# Reshaping a minibinder for a histidine phosphatase family protein

The target is a histidine phosphatase family protein from a Saprospiraceae bacterium, and the binder is a helical miniprotein of 82 residues.

Target sequence: MREIYLIRHAKSSWEFTSIPDIDRPLNQRGLRDAKVMAKYLNKNGVKLDALVVSPAKRALMTASFFVDILAPEKFITDKKLYLADTDSIYNVLFGLDENWHSVGMIGHNPGFTMFANDFADKLIDNVPTTGIVHLSSSAASWAEVDTSNTKLMHFWTPKKILR

Starting binder sequence: MMEELVEEFKEEMKEMEKLAEELGTEEAIIKYLVFSLKFRLVLKKYESADEKARKKLVKEMKKLLKELLKEIEKMKKEKEKQ

Here is the predicted structure of the unmutated complex.
Amino acid sequence: MREIYLIRHAKSSWEFTSIPDIDRPLNQRGLRDAKVMAKYLNKNGVKLDALVVSPAKRALMTASFFVDILAPEKFITDKKLYLADTDSIYNVLFGLDENWHSVGMIGHNPGFTMFANDFADKLIDNVPTTGIVHLSSSAASWAEVDTSNTKLMHFWTPKKILR
Amino acid sequence: MMEELVEEFKEEMKEMEKLAEELGTEEAIIKYLVFSLKFRLVLKKYESADEKARKKLVKEMKKLLKELLKEIEKMKKEKEKQ
């Protein structure tokens, strides 16, 4: 089985409107929620062969909590995840190392919400910041992942976990 | 041996942070963050590693330090063009 954890970056600041979007940092709530969600994955025994991260500052700052708490075997960036649409998300998946079986991906909406809905039994209105969608695939290779062999297993959010 | 590598890496990361701030480019800031994350990942794995795995992680840290030094040199040359 191939396990995919889609992680939307944590809440970012709009306080600095003159800086480029890629450089926007996390806000205080985003920092807190990222720690909570990384601890939740760890408590549930999630182990990652790789963490693949959008090069946006907010995604890299989010990733630091998952690196510190989960210690994935590999950490890489992939610019195809920056504001990715669903096609770009598939392209990232199709390029993953075939020796990896459990992969976290940190990226952005609306692409992550749209991608998750390809596999959801019930419509997901929105993957919130630091929301995590867990997909499980029976595909024989990453390139063969599609809707026929992949299921949404869990949808976790800071709001639900803090309650 | 790891302690010495860690101290050298920390010193070089301070230099990279300064250069990234002075350059102010998106690329420079992202590279700084990526090296910071890779460094922390090696340290985290080292804490729980057995003796055999620790030897591999020392080699990984040495390689990462070489890459960091190369990137700092590139950033210094880029600053000189300004």

The site of interest on the target includes a helical stretch from Lys57 to Asp68, a loop containing Ala71, Pro72 and Glu73, and a strand bearing Lys74 and Phe75. Pro20, Ile22 and Asp23 form another part of it.

Every structure and outcome here comes from computation, and none is measured in an assay. Each mutant is built on the incumbent, the best design so far, and compared with it. The first incumbent is the starting binder, which the prediction cannot place reliably on the target.

## Glutamate 26 to arginine

With glutamate 26 changed to arginine, the binder is predicted to bind worse than the incumbent. The substitution reverses a charge in the binder's second helix. Neither design settles into a trustworthy position on the target, so no particular contact explains the loss. Glu26 stays.

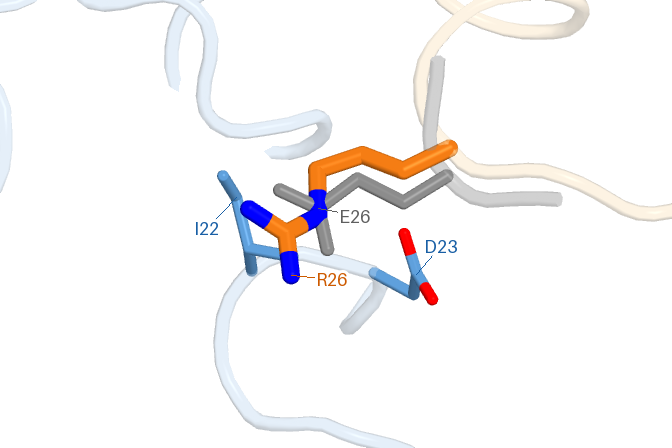
Glutamate 26 to arginine near target Ile22 and Asp23, with the old side chain in gray, the new one in orange and target residues in blue. Here and below, any dashes link polar atoms that lie close in one sampled model; the text counts only contacts that most of the models share.

## Leucine 37 to phenylalanine

Changing leucine 37 to phenylalanine decreases the binder's predicted affinity. This second-helix position stays hydrophobic but takes on a larger, rigid ring. Placement remains uncertain, leaving no basis for blaming a specific clash, and the incumbent stands.

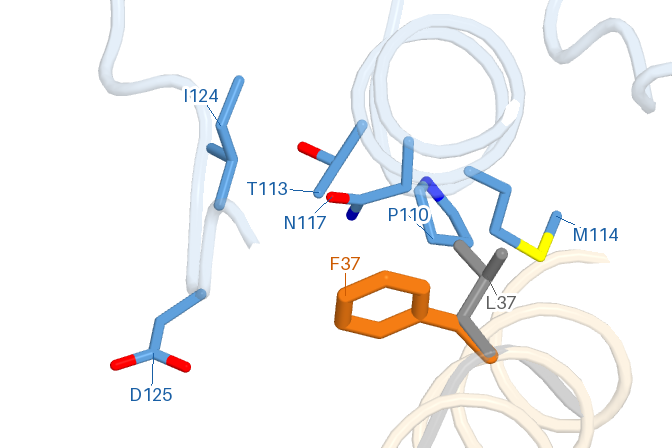
Leucine 37 to phenylalanine, with the old binder laid onto the new pose, near target Pro110, Thr113, Met114, Asn117, Ile124 and Asp125.

## Leucine 41 to isoleucine

With isoleucine in place of leucine 41, modelled binding is worse. These side chains are the same size, but isoleucine branches closer to the backbone of the second helix. Without a dependable docked structure for either design, the cause is unclear. Leu41 is kept.

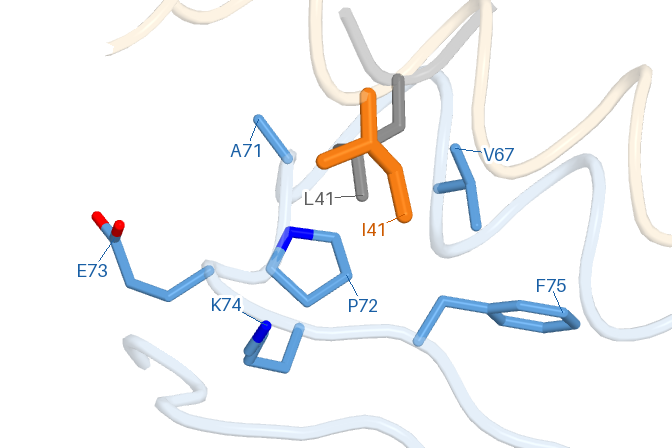
Leucine 41 to isoleucine beside target Val67 and Ala71 through Phe75.

## Methionine 2 to leucine

After methionine 2 becomes leucine, the predicted complex is about as strong as before. One hydrophobic residue replaces another at the start of the first helix, and the binder still finds no definite place on the target. The substitution is not carried forward.

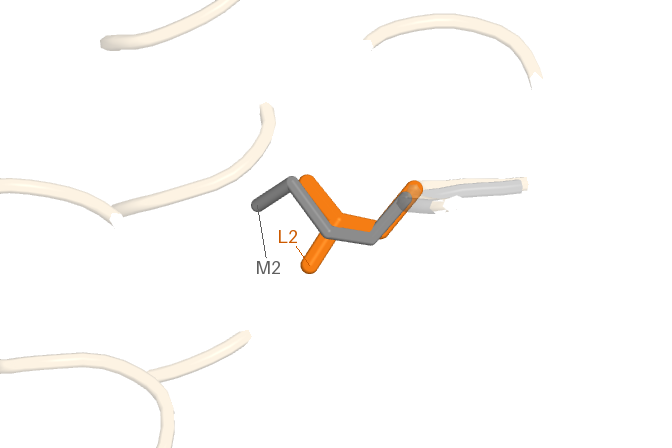
Methionine 2 to leucine, with no target residue close enough to be drawn.

## Leucine 41 to methionine and lysine 44 to phenylalanine

The mutant combining leucine 41 to methionine with lysine 44 to phenylalanine shows a loss in computed affinity. It puts a more flexible chain at one second-helix position and exchanges a positive charge for an aromatic ring a turn later. Docking is still unresolved, and the two effects cannot be separated. Both substitutions are dropped.

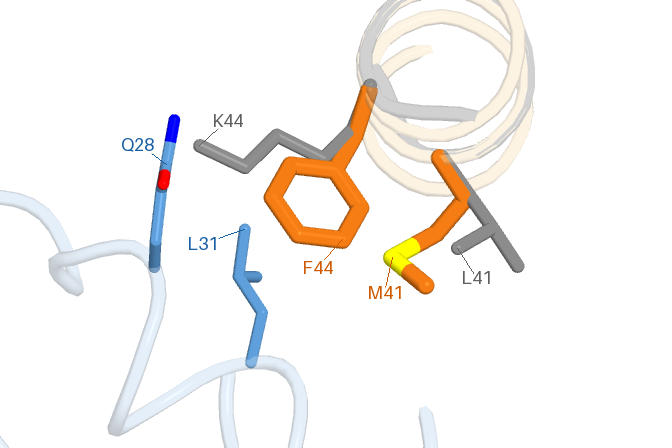
Leucine 41 to methionine and lysine 44 to phenylalanine, with the old binder laid onto the new pose, near target Gln28 and Leu31.

## Lysine 45 to histidine and serine 48 to arginine

Introducing lysine 45 to histidine together with serine 48 to arginine increases predicted affinity. The binder now has a well-defined position, with its second helix against the target. His45 hydrogen bonds to the backbone of target Pro72 and rests against Glu73, while Arg48 only grazes target Ala71.

A compact ring with a directional hydrogen bond could fix the helix against this loop better than a flexible lysine does. The substitutions arrive together, however, so neither can claim the gain alone. The double mutant becomes the incumbent.

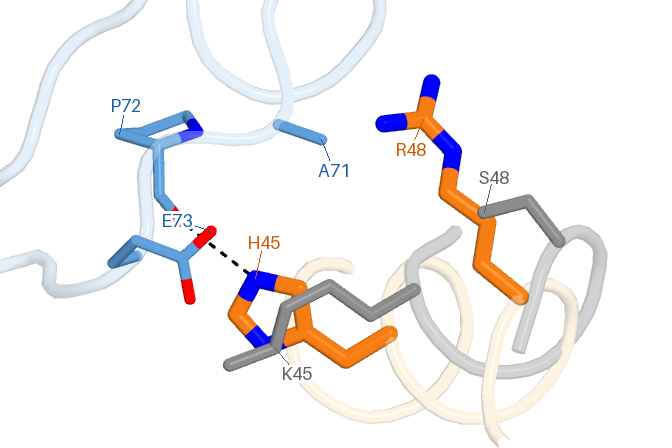
Lysine 45 to histidine and serine 48 to arginine beside target Ala71, Pro72 and Glu73.

## Leucine 41 to valine and leucine 65 to valine

With leucines 41 and 65 both changed to valine, predicted binding is worse than the incumbent's. Binder Leu41 nestles among target Val67, Ala71, Pro72, Lys74 and Phe75, whereas the shorter valine reaches only Val67. Position 65, in the binder's third helix, makes no consistent target contact in either form. The lost packing is the likelier cause, though an effect on the binder's own fold is possible. Neither substitution is kept.

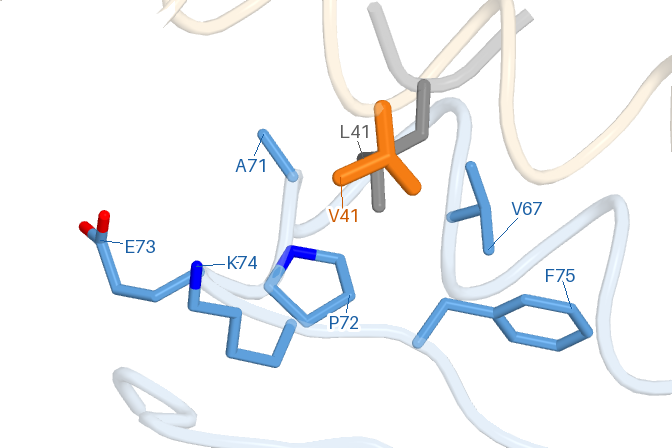
Leucine 41 to valine in the double mutant, beside target Val67 and Ala71 through Phe75.

## Leucine 41 to valine alone

On its own, leucine 41 to valine decreases predicted affinity. Val41 again touches only target Val67. New contacts elsewhere, from binder Ile30 to target Ile22 and from binder His45 to target Ala71, do not make up for it.

Shortening this side chain is therefore enough to cause a loss, probably because valine cannot span the largely nonpolar patch. The earlier isoleucine and methionine mutants hint that shape matters as well as length, although their placement was uncertain. The incumbent is unchanged.

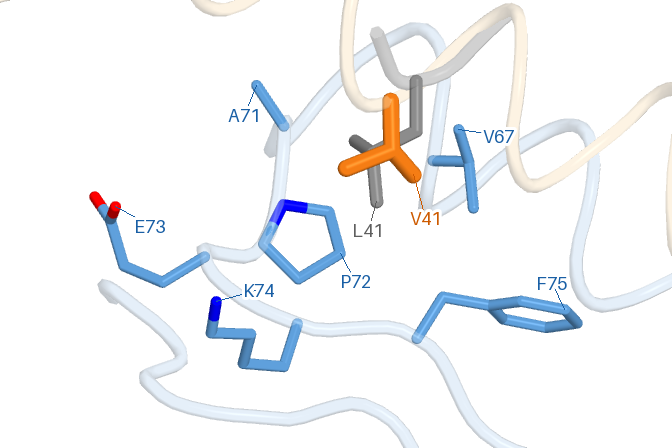
Leucine 41 to valine alone, beside target Val67 and Ala71 through Phe75.

## Lysine 38 to proline

When lysine 38 becomes proline, modelled binding is worse. Binder Lys38 lies against target Phe75, an aromatic surface that suits the hydrocarbon portion of lysine. Proline loses this contact and the binder shifts, bringing its Ile30 against target Lys57 and Met61. Proline also lacks the backbone hydrogen needed in the middle of a helix, so distortion may add to the loss. Lys38 stays.

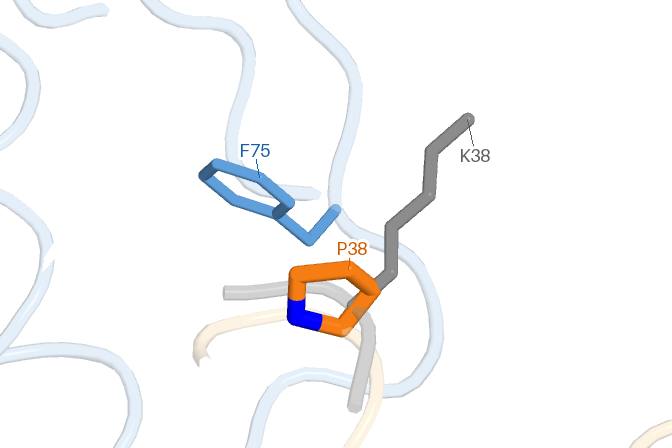
Lysine 38 to proline beside target Phe75.

## Leucine 33 to phenylalanine and arginine 48 to serine

With leucine 33 changed to phenylalanine and arginine 48 returned to serine, the predicted complex weakens. In the second helix, Leu33 leans on target Lys57, while Phe33 meets Leu60 and Met61 instead. Ser48 gives up arginine's light contact with target Ala71. The ring finds hydrophobic partners, yet the pair fares worse, and either substitution could be responsible. Both are discarded.

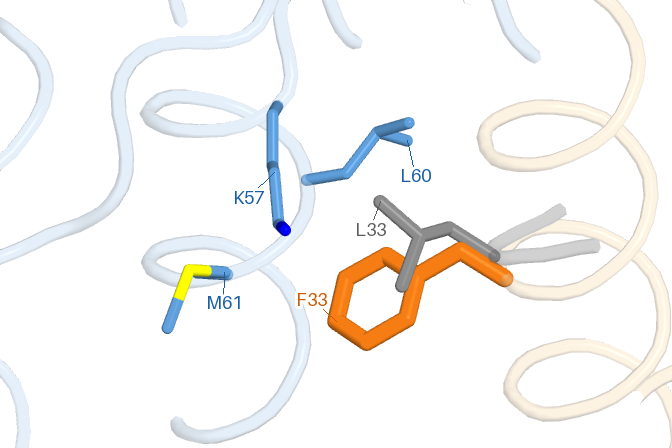
Leucine 33 to phenylalanine beside target Lys57, Leu60 and Met61.

## Glutamate 26 to proline

The glutamate 26 to proline mutant shows a gain in computed affinity. Glu26 has no lasting contact with the target, but Pro26 sits against target Pro20, Ile22 and Asp23. Binder Ile30 also picks up target Ile22.

Position 26 is near the start of the second helix, where proline is much easier to accommodate than in the middle. Its compact, nonpolar ring appears to suit this patch better than a long, charged side chain. That reading fits the earlier result with arginine, and suggests that removing a negative charge near target Asp23 is not the whole story. This mutant becomes the incumbent.

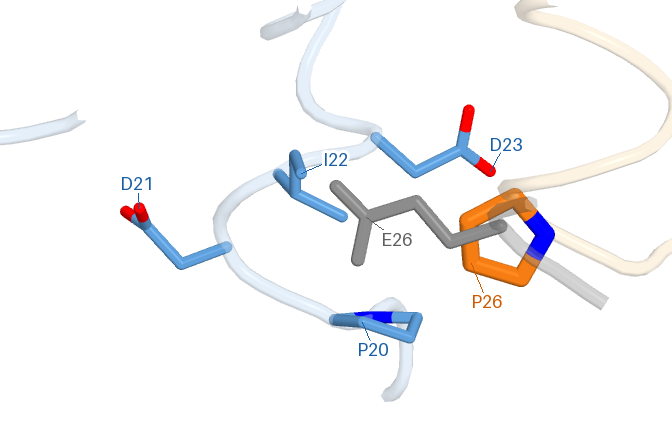
Glutamate 26 to proline beside target Pro20, Asp21, Ile22 and Asp23.

## Histidine 45 to alanine

Replacing histidine 45 with alanine greatly decreases predicted affinity. Alanine's methyl group cannot reproduce the hydrogen bond to the backbone of target Pro72 or the ring's contact with Glu73, and the binder as a whole can no longer be placed reliably. Because Arg48 is still present, this mutant shows that arginine cannot hold the arrangement without the histidine. His45 is retained.

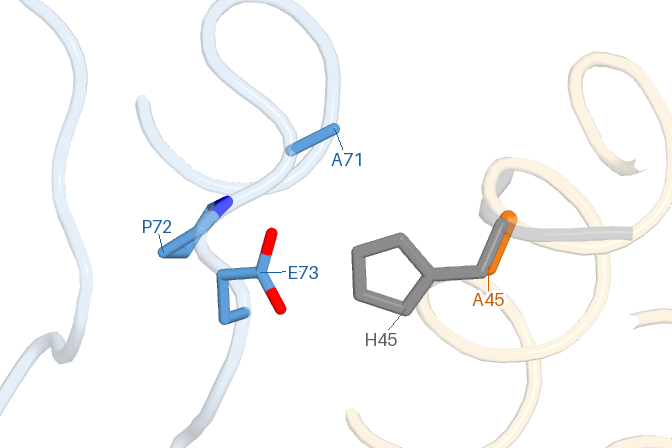
Histidine 45 to alanine beside target Ala71, Pro72 and Glu73.

## Leucine 41 to valine, again

With leucine 41 changed to valine in the current incumbent, predicted binding is far worse. Once more, valine keeps target Val67 but loses Ala71, Pro72, Lys74 and Phe75. The added packing from binder Pro26 evidently cannot stand in for these contacts. They are the same ones lost before, so they do not explain why the penalty is now larger. Leu41 stays.

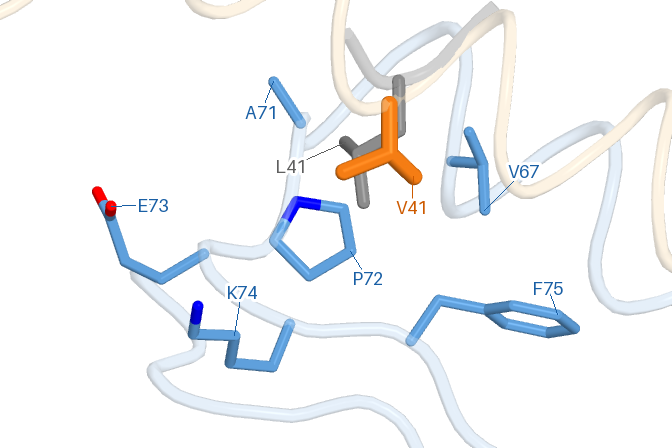
Leucine 41 to valine, repeated, beside target Val67 and Ala71 through Phe75.

## Leucine 5 to glutamine

Changing leucine 5 to glutamine leaves modelled binding essentially unaffected. Neither residue engages the target from this first-helix position. Elsewhere, binder Val34 gains a contact with target Thr77, and binder Arg48 forms a salt bridge with target Glu73. Meanwhile, binder Pro26 loses target Pro20, and binder Ile30 loses target Leu60. These exchanges bring no clear net benefit, and the incumbent stands.

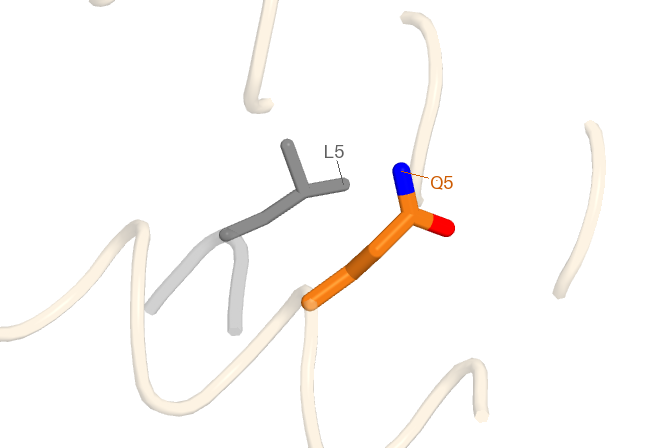
Leucine 5 to glutamine, with no target residue close enough to be drawn.

## Leucine 37 to lysine and histidine 45 to glutamine

With leucine 37 changed to lysine and histidine 45 to glutamine, the predicted complex weakens sharply. In the incumbent, Leu37 fits against target Leu60, Ser64, Val67 and Phe75, and His45 holds the Pro72 loop. The mutant has no dependable docked position.

Lysine would bring a charge into a mostly hydrophobic patch. Glutamine can form hydrogen bonds but lacks histidine's ring. Either could be damaging, and their shares are unknown. Neither is carried forward.

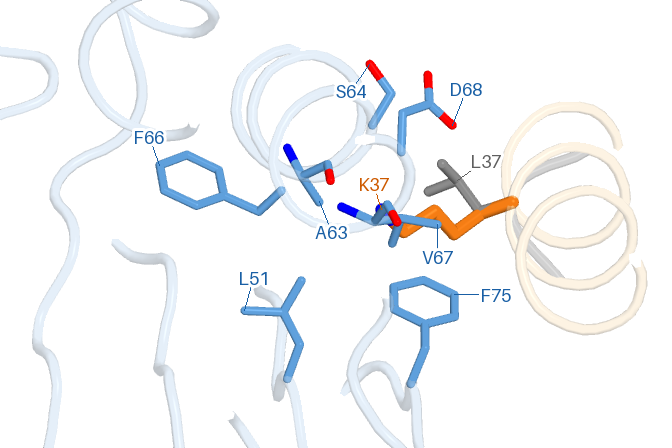
Leucine 37 to lysine, with the mutant laid onto the earlier design's pose, near target Leu51, Ala63, Ser64, Phe66, Val67, Asp68 and Phe75.

## Isoleucine 29 to glycine

Substituting glycine for isoleucine 29 increases predicted affinity. Ile29, early in the second helix, touches target Lys57, while Gly29 has no persistent target contact. Losing a contact does not explain a gain, and glycine usually makes a helix less stable. Removing the bulky side chain may let neighboring residues settle more comfortably, but that is conjecture. The mutant becomes the incumbent.

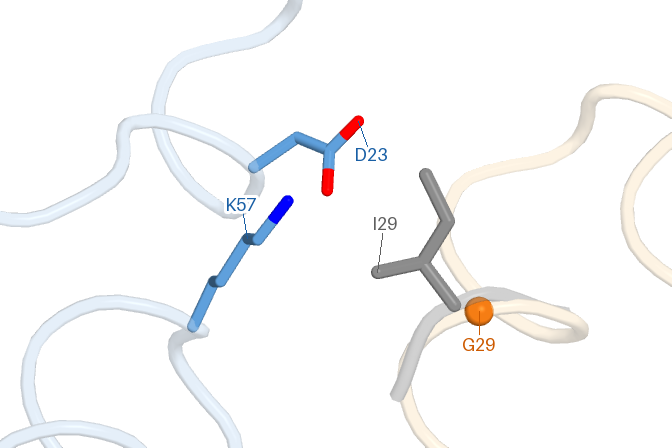
Isoleucine 29 to glycine near target Asp23 and Lys57.

## The resulting design

The best design overall carries glutamate 26 to proline, isoleucine 29 to glycine, lysine 45 to histidine and serine 48 to arginine. It is predicted to bind far better than the starting binder, with a confidently modelled interface.

Final binder sequence: MMEELVEEFKEEMKEMEKLAEELGTPEAGIKYLVFSLKFRLVLKHYERADEKARKKLVKEMKKLLKELLKEIEKMKKEKEKQ

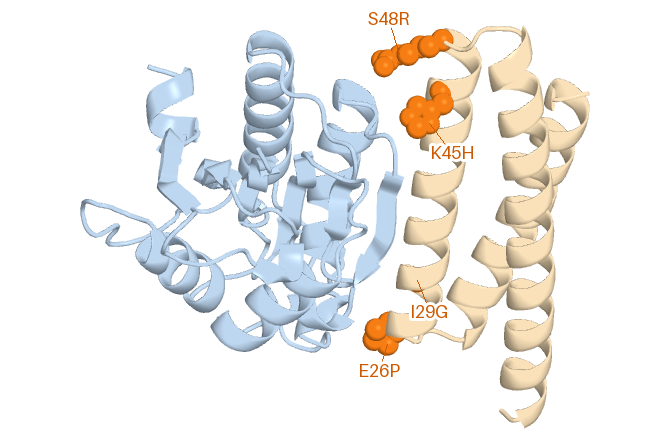
The whole final complex, with the target in pale blue, the binder in pale orange and side chains that differ from the start as orange spheres.

## What this target wants from a binder

The predictions favor a binder that lays its second helix across the site. The clearest preferences are for histidine at 45, hydrogen bonding to the backbone of target Pro72, and leucine at 41, reaching from target Val67 to Phe75. At the start of the helix, they favor proline at 26 against target Pro20, Ile22 and Asp23, and glycine over isoleucine at 29.

Between these anchors, the modelled interface is mostly nonpolar. Binder Ile30 meets target Ile22, binder Leu33 and Val34 share target Leu60, and binder Leu37 and Lys38 share target Phe75. Binder Arg40 forms a salt bridge with target Asp68, and binder Lys44 hydrogen bonds to that aspartate's backbone, although neither is tested alone. Arg48 is carried along without a steady contact in the final complex.

The predictions argue against shortening Leu41, stripping the ring from His45 or putting proline mid-helix at 38. With less certainty, they disfavor arginine at 26 and a bulky or charged residue at 37. The substitutions tried in the first helix make little difference to computed affinity.